A minibinder for DNA polymerase III subunit delta

The binder covers a helical face of DNA polymerase III subunit delta from Hyphomonadaceae, along with neighbouring loops and strands. All structures and binding effects described here come from computation, not experiment.

Target sequence: MSQTPAYPMQGHASAQERFMAALASGRLHHGWIVEGPSGIGKSLFVRRLAAHILGAASPDAGLGDPVMQKVAAGSHPDLKWVTLELNEKGQLRKDISVDQVRGLNHFFSLRPGLSGWRVGVIDAIDQSNRSGMNALLKTLEEPPDRSILFLINHGSIQILPTLKSRCQTLRLSRLDDDQTSAILAAHEALDPMLVKASMGRPGYGLDILEKGGLDAIRSAQALLQSLRQPKSQTAAVALAAAGQSEAALSIFTDMVLGWVALQAETDPRYGKVWLDLHEVRAVSKELALTPIQAATKLYSVLQLGLKSNEEVS

Starting binder, 68 residues in three helices: SKQKRKEAIFLAPAAQQFNPGMPIEDQVKELTKKLREYMKEHPGEGFTEKDLEKVIKKFKKVLERLRQ

A model of the two together, with the target as the first chain:
């Protein structure tokens, strides 16, 4: 990798400023939780801060900076990045193991080679079990000199209160459409439809594209446009597309829920529709409905909610 | 009905603030604050703490089911 200009860092300036202020004050906390929705660039955000701690001129230093080069290449000796490992078949393991966390604790016990600092990252702590989280407590209670631990949290589980009480939290928000567009463009994936479907999570947008989910987005948009024409050929075709796979259903469901939440901004009666759609999602899973059955049920609940709201007004 | 209308009004901010990638307790706390502010601004509309508790319970259940 001679160059990595795929995308510059977009967003999160407030969180970066808060961290940099802590660094400048000389009161940098040993443990930091970086949390927010998946797909918003938390890993890149942490890599840039880590590079600066390890000697890069700033988090915004480019690949001309030797420290940034090592961090980007995953080769910096004073950075330990813990994430899900692949098994021998190339599939991600279910959890970050306790042994991986113990390896991180051992890494902190060694002297730094280049920078005088050691930086450890758990990416992501949601993927660690209780034993793994407990293994971090000792390091956070008695942190080695010149060490810092980042815990990336997508929010899928509650972090142990004892772990959280030993950390400072940086909350990262969803990106705006311009920031999302810039990131998708850097991945040669710019599409106005994909920008909207990403809902401020460009990593989710890239996932949609990788799974061939553009048709599911189109089907959701077509259904929403045809809400007052329940028997149209367009609706039937769109439902069939949404029902082709679990991935298509998932994308369709996310689009419908997002649209309903947006309608609730001007018509609060859509709040009930939003809840009803979530109930259908949960019940559909419990009953093991096929994707086409689930898509049809979601659409039917949405149509019924539209008629009910009209009667109330 | 009037009760169903009150519930829908409280659920609209829940839908708008819904963020499955954020800690449940933080989202519950923020929504509770917002609904109490709404009740304070609309005293003649008959919203009660019981109405708030019902909506918070439903919102929390949605978040928990997504985590399973």
């Amino acid at each position: 990798m001679s160059q990595t200009p795929a995308y510059p860092m977009q967003g999160h300036a407030s969180a970066q400023e808060r961290f940099m202020a802590a660094l400048a004050s000389g009161r940098l906390h040993h443990g930091w939780i970086v949390e927010g929705p998946s797909g918003i660039g938390k890993s890149l955000f942490v890599r840039r801060l880590a590079a600066h701690i390890l000697g890069a001129a700033s988090p915004d230093a480019g690949l001309g900076d030797p420290v940034m080069q090592k961090v980007a290449a995953g080769s910096h000796p004073d950075l330990k990045w813990v994430t899900l490992e692949l098994n021998e078949k190339g599939q991600l393991r279910k959890d970050i193991s306790v042994d991986q966390v113990r390896g991180l604790n051992h890494f902190f016990s060694l002297r730094p080679g280049l920078s005088g600092w050691r930086v450890g990252v758990i990416d992501a702590i949601d993927q660690s079990n209780r034993s793994g989280m407990n293994a971090l407590l000792k390091t956070l209670e008695e942190p080695p000199d010149r060490s810092i631990l980042f815990l990336i949290n997508h929010g899928s589980i509650q972090i142990l209160p004892t772990l959280k009480s030993r950390c400072q939290t940086l909350r990262l928000s969803r990106l705006d459409d311009d920031q999302t567009s810039a990131i998708l463009a850097a991945h040669e994936a710019l599409d106005p439809m994909l920008v909207k479907a990403s809902m401020g999570r460009p990593g989710y947008g890239l996932d949609i594209l990788e799974k061939g989910g553009l048709d599911a987005i189109r089907s959701a948009q077509a259904l929403l446009q045809s809400l007052r024409q329940p028997k149209s050929q367009t609706a039937a075709v769109a439902l069939a597309a949404a029902g082709q796979s679990e991935a298509a259903l998932s994308i369709f469901t996310d689009m419908v829920l997002g649209w309903v939440a947006l309608q609730a901004e001007t018509d609060p009666r859509y709040g009930k529709v939003w809840l009803d759609l979530h109930e259908v999602r949960a019940v559909s899973k419990e009953l093991a409905l096929t994707p086409i059955q689930a898509a049809t049920k979601l659409y039917s609940v949405l149509q019924l909610g539209l008629k009910s709201n009209e009667e109330v007004s | 009905s009037k009760q169903k209308r009150k519930e829908a009004i409280f659920l609209a901010p829940a839908a708008q603030q819904f963020n499955p990638g954020m800690p449940i307790e933080d989202q519950v706390k923020e929504l509770t604050k917002k609904l109490r502010e709404y009740m304070k601004e609309h005293p003649g509309e008959g919203f009660t703490e019981k109405d708030l508790e019902k909506v918070i319970k439903k919102f929390k259940k949605v978040l928990e089911r997504l985590r399973q």

The helical face includes target W274, L275, H278 and R281, while E35, P37, R171 and R174 lie in the strands and loops. Every replacement is made in the binder, on the running best.

1. What follows from M22L and R67A? Binder M22, in a loop, rests against target R171, and R67 in helix 3 hydrogen-bonds to the backbone of target G155 and S156. The variant comes out far behind the start in the prediction, with no reliable placement on the target. Alanine cannot make those side-chain hydrogen bonds, a plausible cost, though the branched leucine may share the blame.

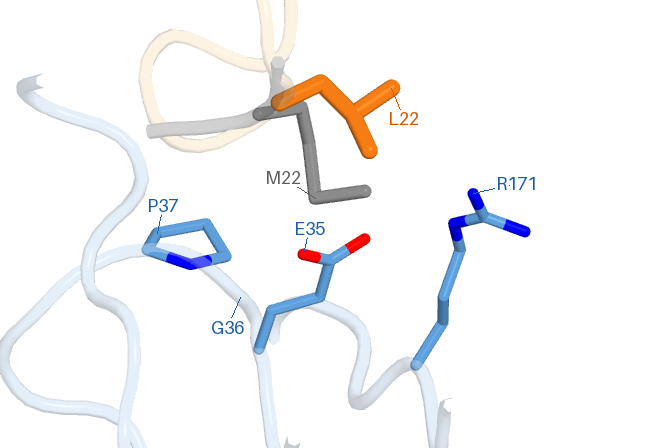
M22L, overlaid on the earlier pose, near target E35, G36, P37 and R171, with the old side chain gray, the new one orange and target residues blue. Only one of the repeated predictions is pictured each time, with dashes for its possible hydrogen bonds; the description keeps to bonds found in a majority of the models.

2. How do N19E, D26T and R65D fare together? Loop residue N19 grazes target P37 and R174. D26 in helix 2 pairs with target R171 but sits near the like-charged E35, and R65 in helix 3 forms salt bridges with target E279 and E286. The prediction puts this variant ahead, making it the running best. E19 lies against P37 and forms a salt bridge with R174, while binder E30 takes over the pairing with R171. T26 and D65 make only faint contact. The new charge pairs and the relief of repulsion near E35 probably outweigh the lost bridges, but no replacement can be credited alone.

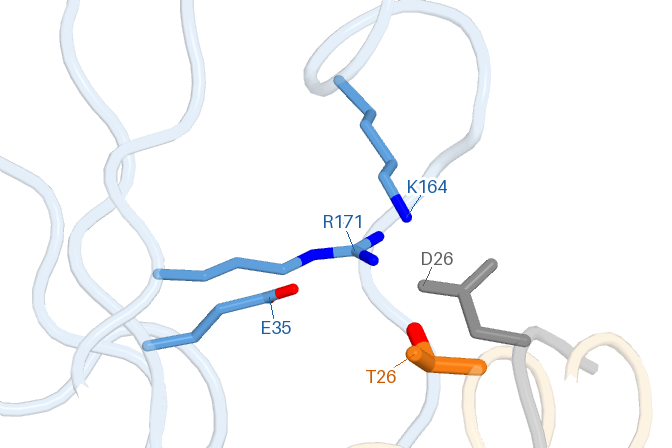
D26T with target E35, K164 and R171.

3. What happens with E30D and I56V, which each shorten a side chain? E30 in helix 2 pairs with target R171, and I56 in helix 3 has no lasting target contact. This variant also comes out ahead in the prediction, and both replacements are carried forward. D30 keeps the salt bridge, and V56 stays off the interface. Elsewhere, binder I9, P20 and D65 settle against target P268, R201 and A282, respectively, while E7 leaves target K272. A small shift in seating may help, but the contacts at the replaced positions do not explain the gain.

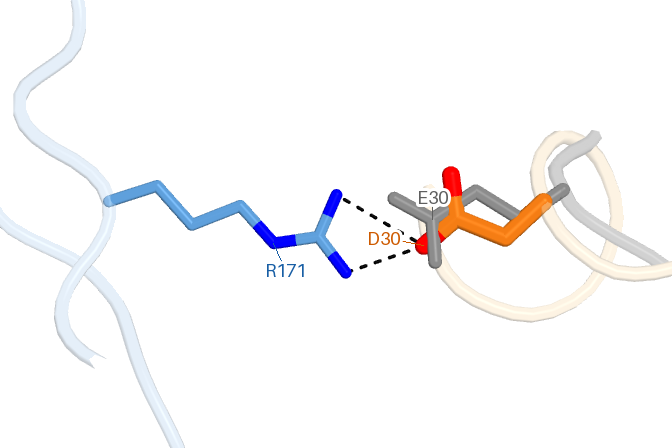
E30D with target R171.

4. Where do L11A, I24R and E25N leave the design? L11 in helix 1 nestles against target G271, K272 and L275. In helix 2, I24 makes no consistent target contact and E25 touches target Q158. The variant falls far behind in the prediction and has no trustworthy binding mode. Trimming L11 likely leaves a gap in the nonpolar interface, although the helix 2 replacements could also matter.

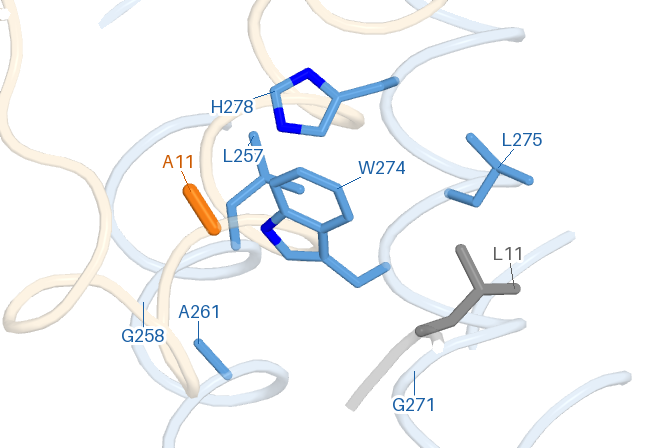
L11A, overlaid on the earlier pose, among target residues including G271, W274 and L275.

5. What is the effect of K58R and F59G in helix 3? K58 leans on target L275, and F59 on target W274. In the prediction the pair ends up far behind, without a dependable docked structure. Arginine preserves the charge, so glycine is the stronger suspect: it removes an aromatic partner for W274 and tends to loosen helices.

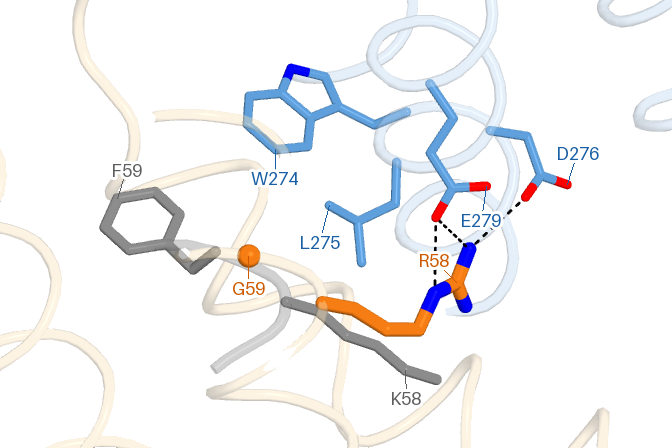
K58R and F59G with target W274, L275, D276 and E279.

6. How does the interface respond to A12L, A15Y and G21N? In helix 1, A12 meets target P268, and A15 meets target A261 and W274. Loop residue G21 skims the target loops around P37 and H154. The predicted result is far behind the running best, and the binder's position becomes uncertain. All three replacements add bulk close to the target, so crowding is a reasonable inference, though its site is unresolved.

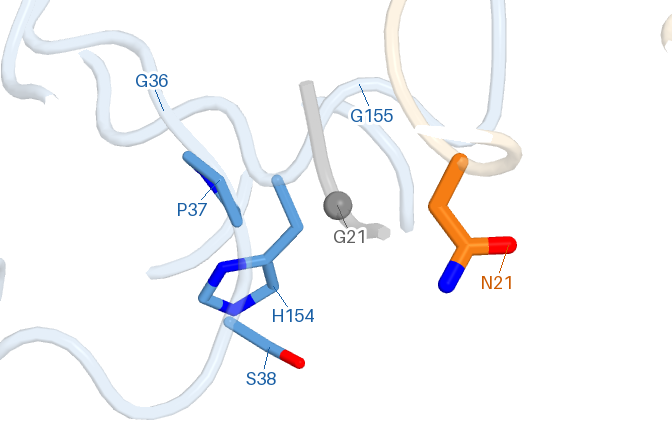
G21N with target G36, P37, S38, H154 and G155.

7. What do V62L, L66Y and Q68V do at the binder's C-terminal end? V62 contacts target W274 and H278, L66 lies on target R281, and the backbone of Q68 hydrogen-bonds to target K285. This variant comes out behind in the prediction. L62 additionally reaches L275 and Y66 stays on R281, but V68 drifts from the target. Binder I9 and P20 lose their packing, and Q16 loses a hydrogen bond to the backbone of target A264. The larger side chains may nudge the whole binder out of place.

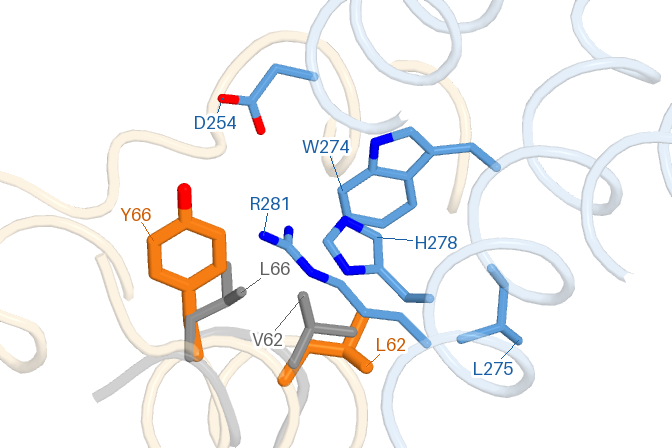
V62L and L66Y with target D254, W274, L275, H278 and R281.

8. How do F18H, D65N and L66E compare? Loop residue F18 sits against target W274 and H278, D65 against target A282, and L66 against target R281. The prediction has them about level with the running best, which is retained. H18 keeps W274, gives up H278 and hydrogen-bonds through its backbone to target R174. N65 still touches A282, while E66 only brushes H278 and does not pair with R281. Small gains and losses may cancel.

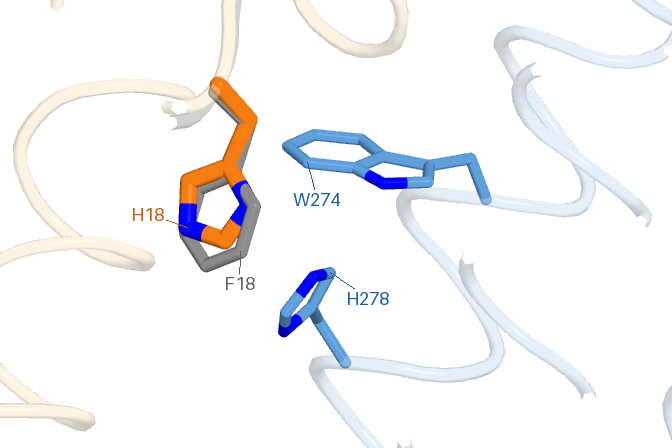
F18H with target W274 and H278.

9. What does L66D do on its own? The leucine in helix 3 lies against target R281. The variant moves ahead in the prediction and becomes the running best. D66 forms a salt bridge with R281, so a nonpolar contact gives way to complementary charges, and here the gain belongs to a single replacement. Glutamate made no such bridge in variant 8, suggesting that the shorter acid fits better, though that variant carried other replacements too.

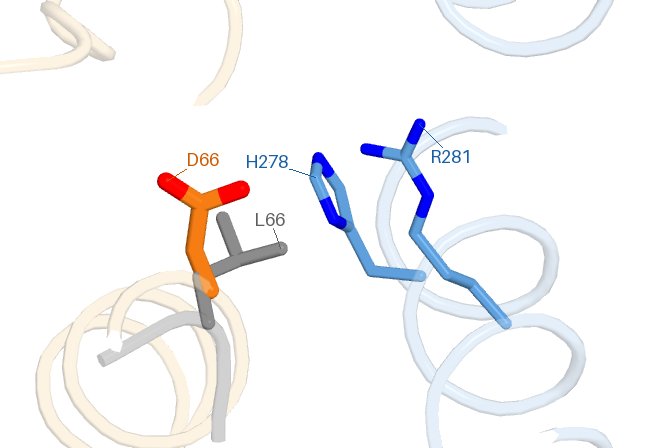
L66D with target H278 and R281.

10. What comes of A12E, E19L and V62G? A12 touches target P268, E19 contacts target P37 and pairs with R174, and V62 rests on target W274 and H278. The prediction leaves this variant far behind, with no convincing arrangement of the complex. Leucine cannot form the salt bridge, glycine strips away packing, and glutamate brings bulk and charge up to a proline. Any of these could be responsible.

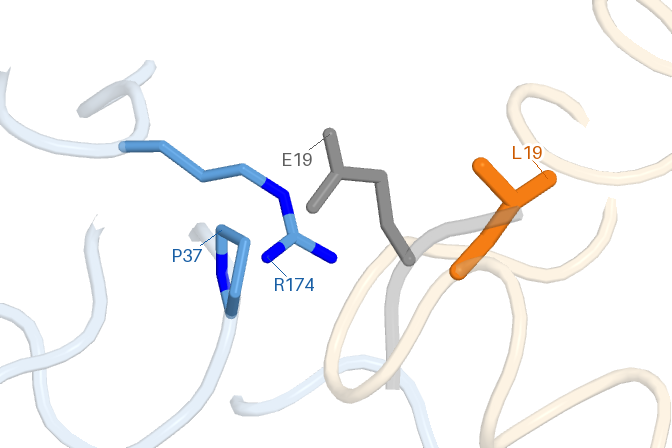
E19L with target P37 and R174.

11. What about L11W, A12R and V62Q? L11 contacts target G271, K272 and L275, A12 contacts P268, and V62 contacts W274 and H278. Together they come out far behind in the prediction. W11 reaches W274 in place of K272, R12 hydrogen-bonds to the backbone of target A264 and E265, and Q62 shifts off W274 toward L275 and E279. Binder D66 trades its salt bridge with R281 for a hydrogen bond to H278. The added bulk probably displaces the helices, at a cost the new contacts do not repay.

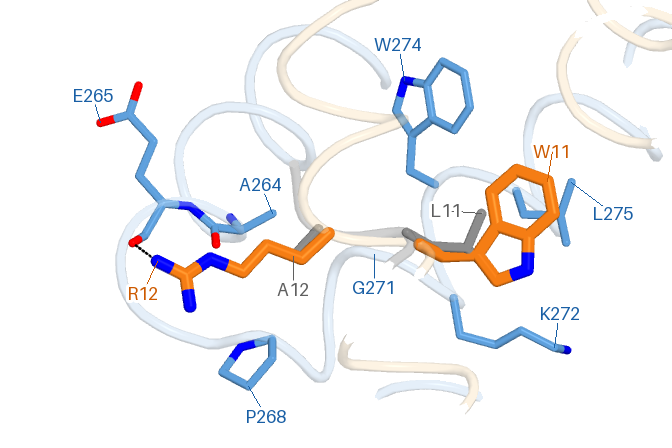
L11W and A12R with target residues including A264, E265, P268 and W274.

12. How do A14I, T26H and R67E play out? A14 in helix 1 just grazes target W274, T26 now hydrogen-bonds to target E35, and R67 touches target S156 and hydrogen-bonds to the G155 backbone. The variant trails far behind in the prediction. I14 packs against W274 and L275, and H26 hydrogen-bonds to E35 and K164. However, E67 loses the bond to G155, and binder F59 loses W274. Isoleucine may be pushing F59 aside, and glutamate cannot donate a hydrogen bond to a backbone carbonyl as arginine can.

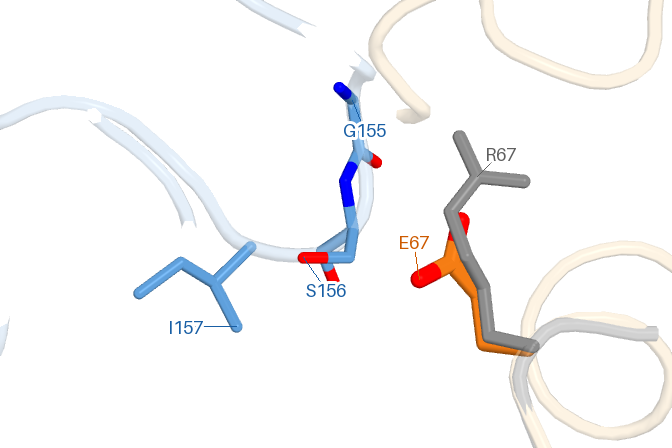
R67E with target G155, S156 and I157.

13. What results from A8E, F18H and I24E? A8 in helix 1 lightly touches the target around P268 and R269, F18 rests on target W274 and H278, and I24 has no regular target partner. The prediction places the variant far behind, and no binding mode stands out. Since F18H was tolerated in variant 8, suspicion falls more on the glutamates. E8 could crowd the target, or E24 could disturb the binder's own packing.

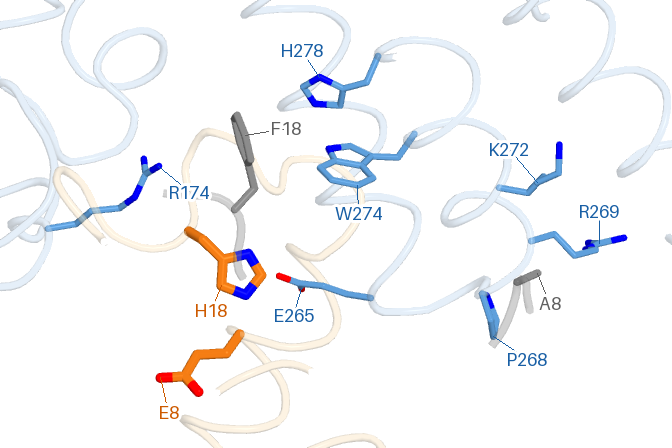
F18H and A8E, overlaid on the earlier pose, with target residues including P268, R269, W274 and H278.

14. What does A14P do alone? The alanine in helix 1 makes only glancing contact with target W274. This variant comes out far behind in the prediction, with no settled position on the target. Proline lacks the backbone NH that a helix uses, and here it directly follows binder P13, so it likely distorts the stretch carrying L11 and A15. Isoleucine, tried in variant 12, also suits a helix less well than alanine.

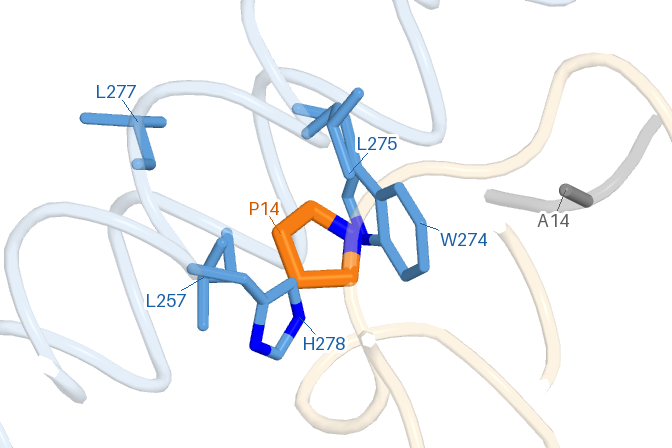
A14P, overlaid on the earlier pose, with target L257, W274, L275, L277 and H278.

The overall best is variant 9, which carries N19E, D26T, E30D, I56V, R65D and L66D. It comes out far ahead of the start in the prediction, and its interface is modelled with confidence.

Final binder: SKQKRKEAIFLAPAAQQFEPGMPIETQVKDLTKKLREYMKEHPGEGFTEKDLEKVVKKFKKVLEDDRQ

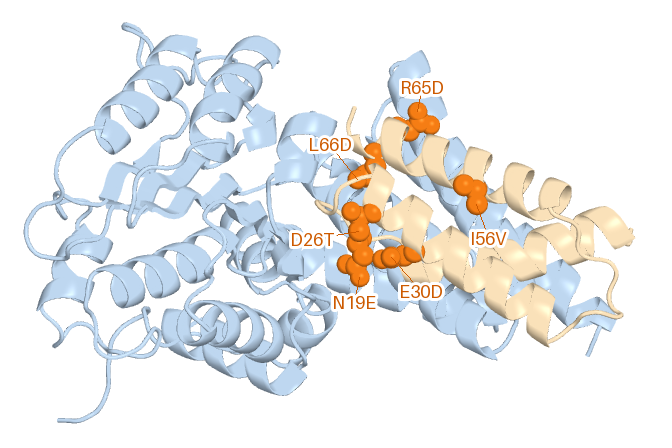
The final complex, with the target pale blue, the binder pale orange and the side chains that differ from the start as orange spheres.

The predictions favor a closely fitted nonpolar centre, with binder L11, A15, F18, F59 and V62 covering the target surface around W274, L275 and H278. Around it they favor acids facing the target's arginines: E19 at R174, D30 at R171 and, best supported, D66 at R281. The preferred design also has a neutral hydrogen-bonding residue at position 26, beside target E35, and an arginine at 67 for the backbone of target G155.

The predictions argue against proline at 14. More tentatively, because these replacements came in groups, they discourage extra bulk at 12, 14, 15 and 21, resizing L11 or V62, and removing the side chain of F59.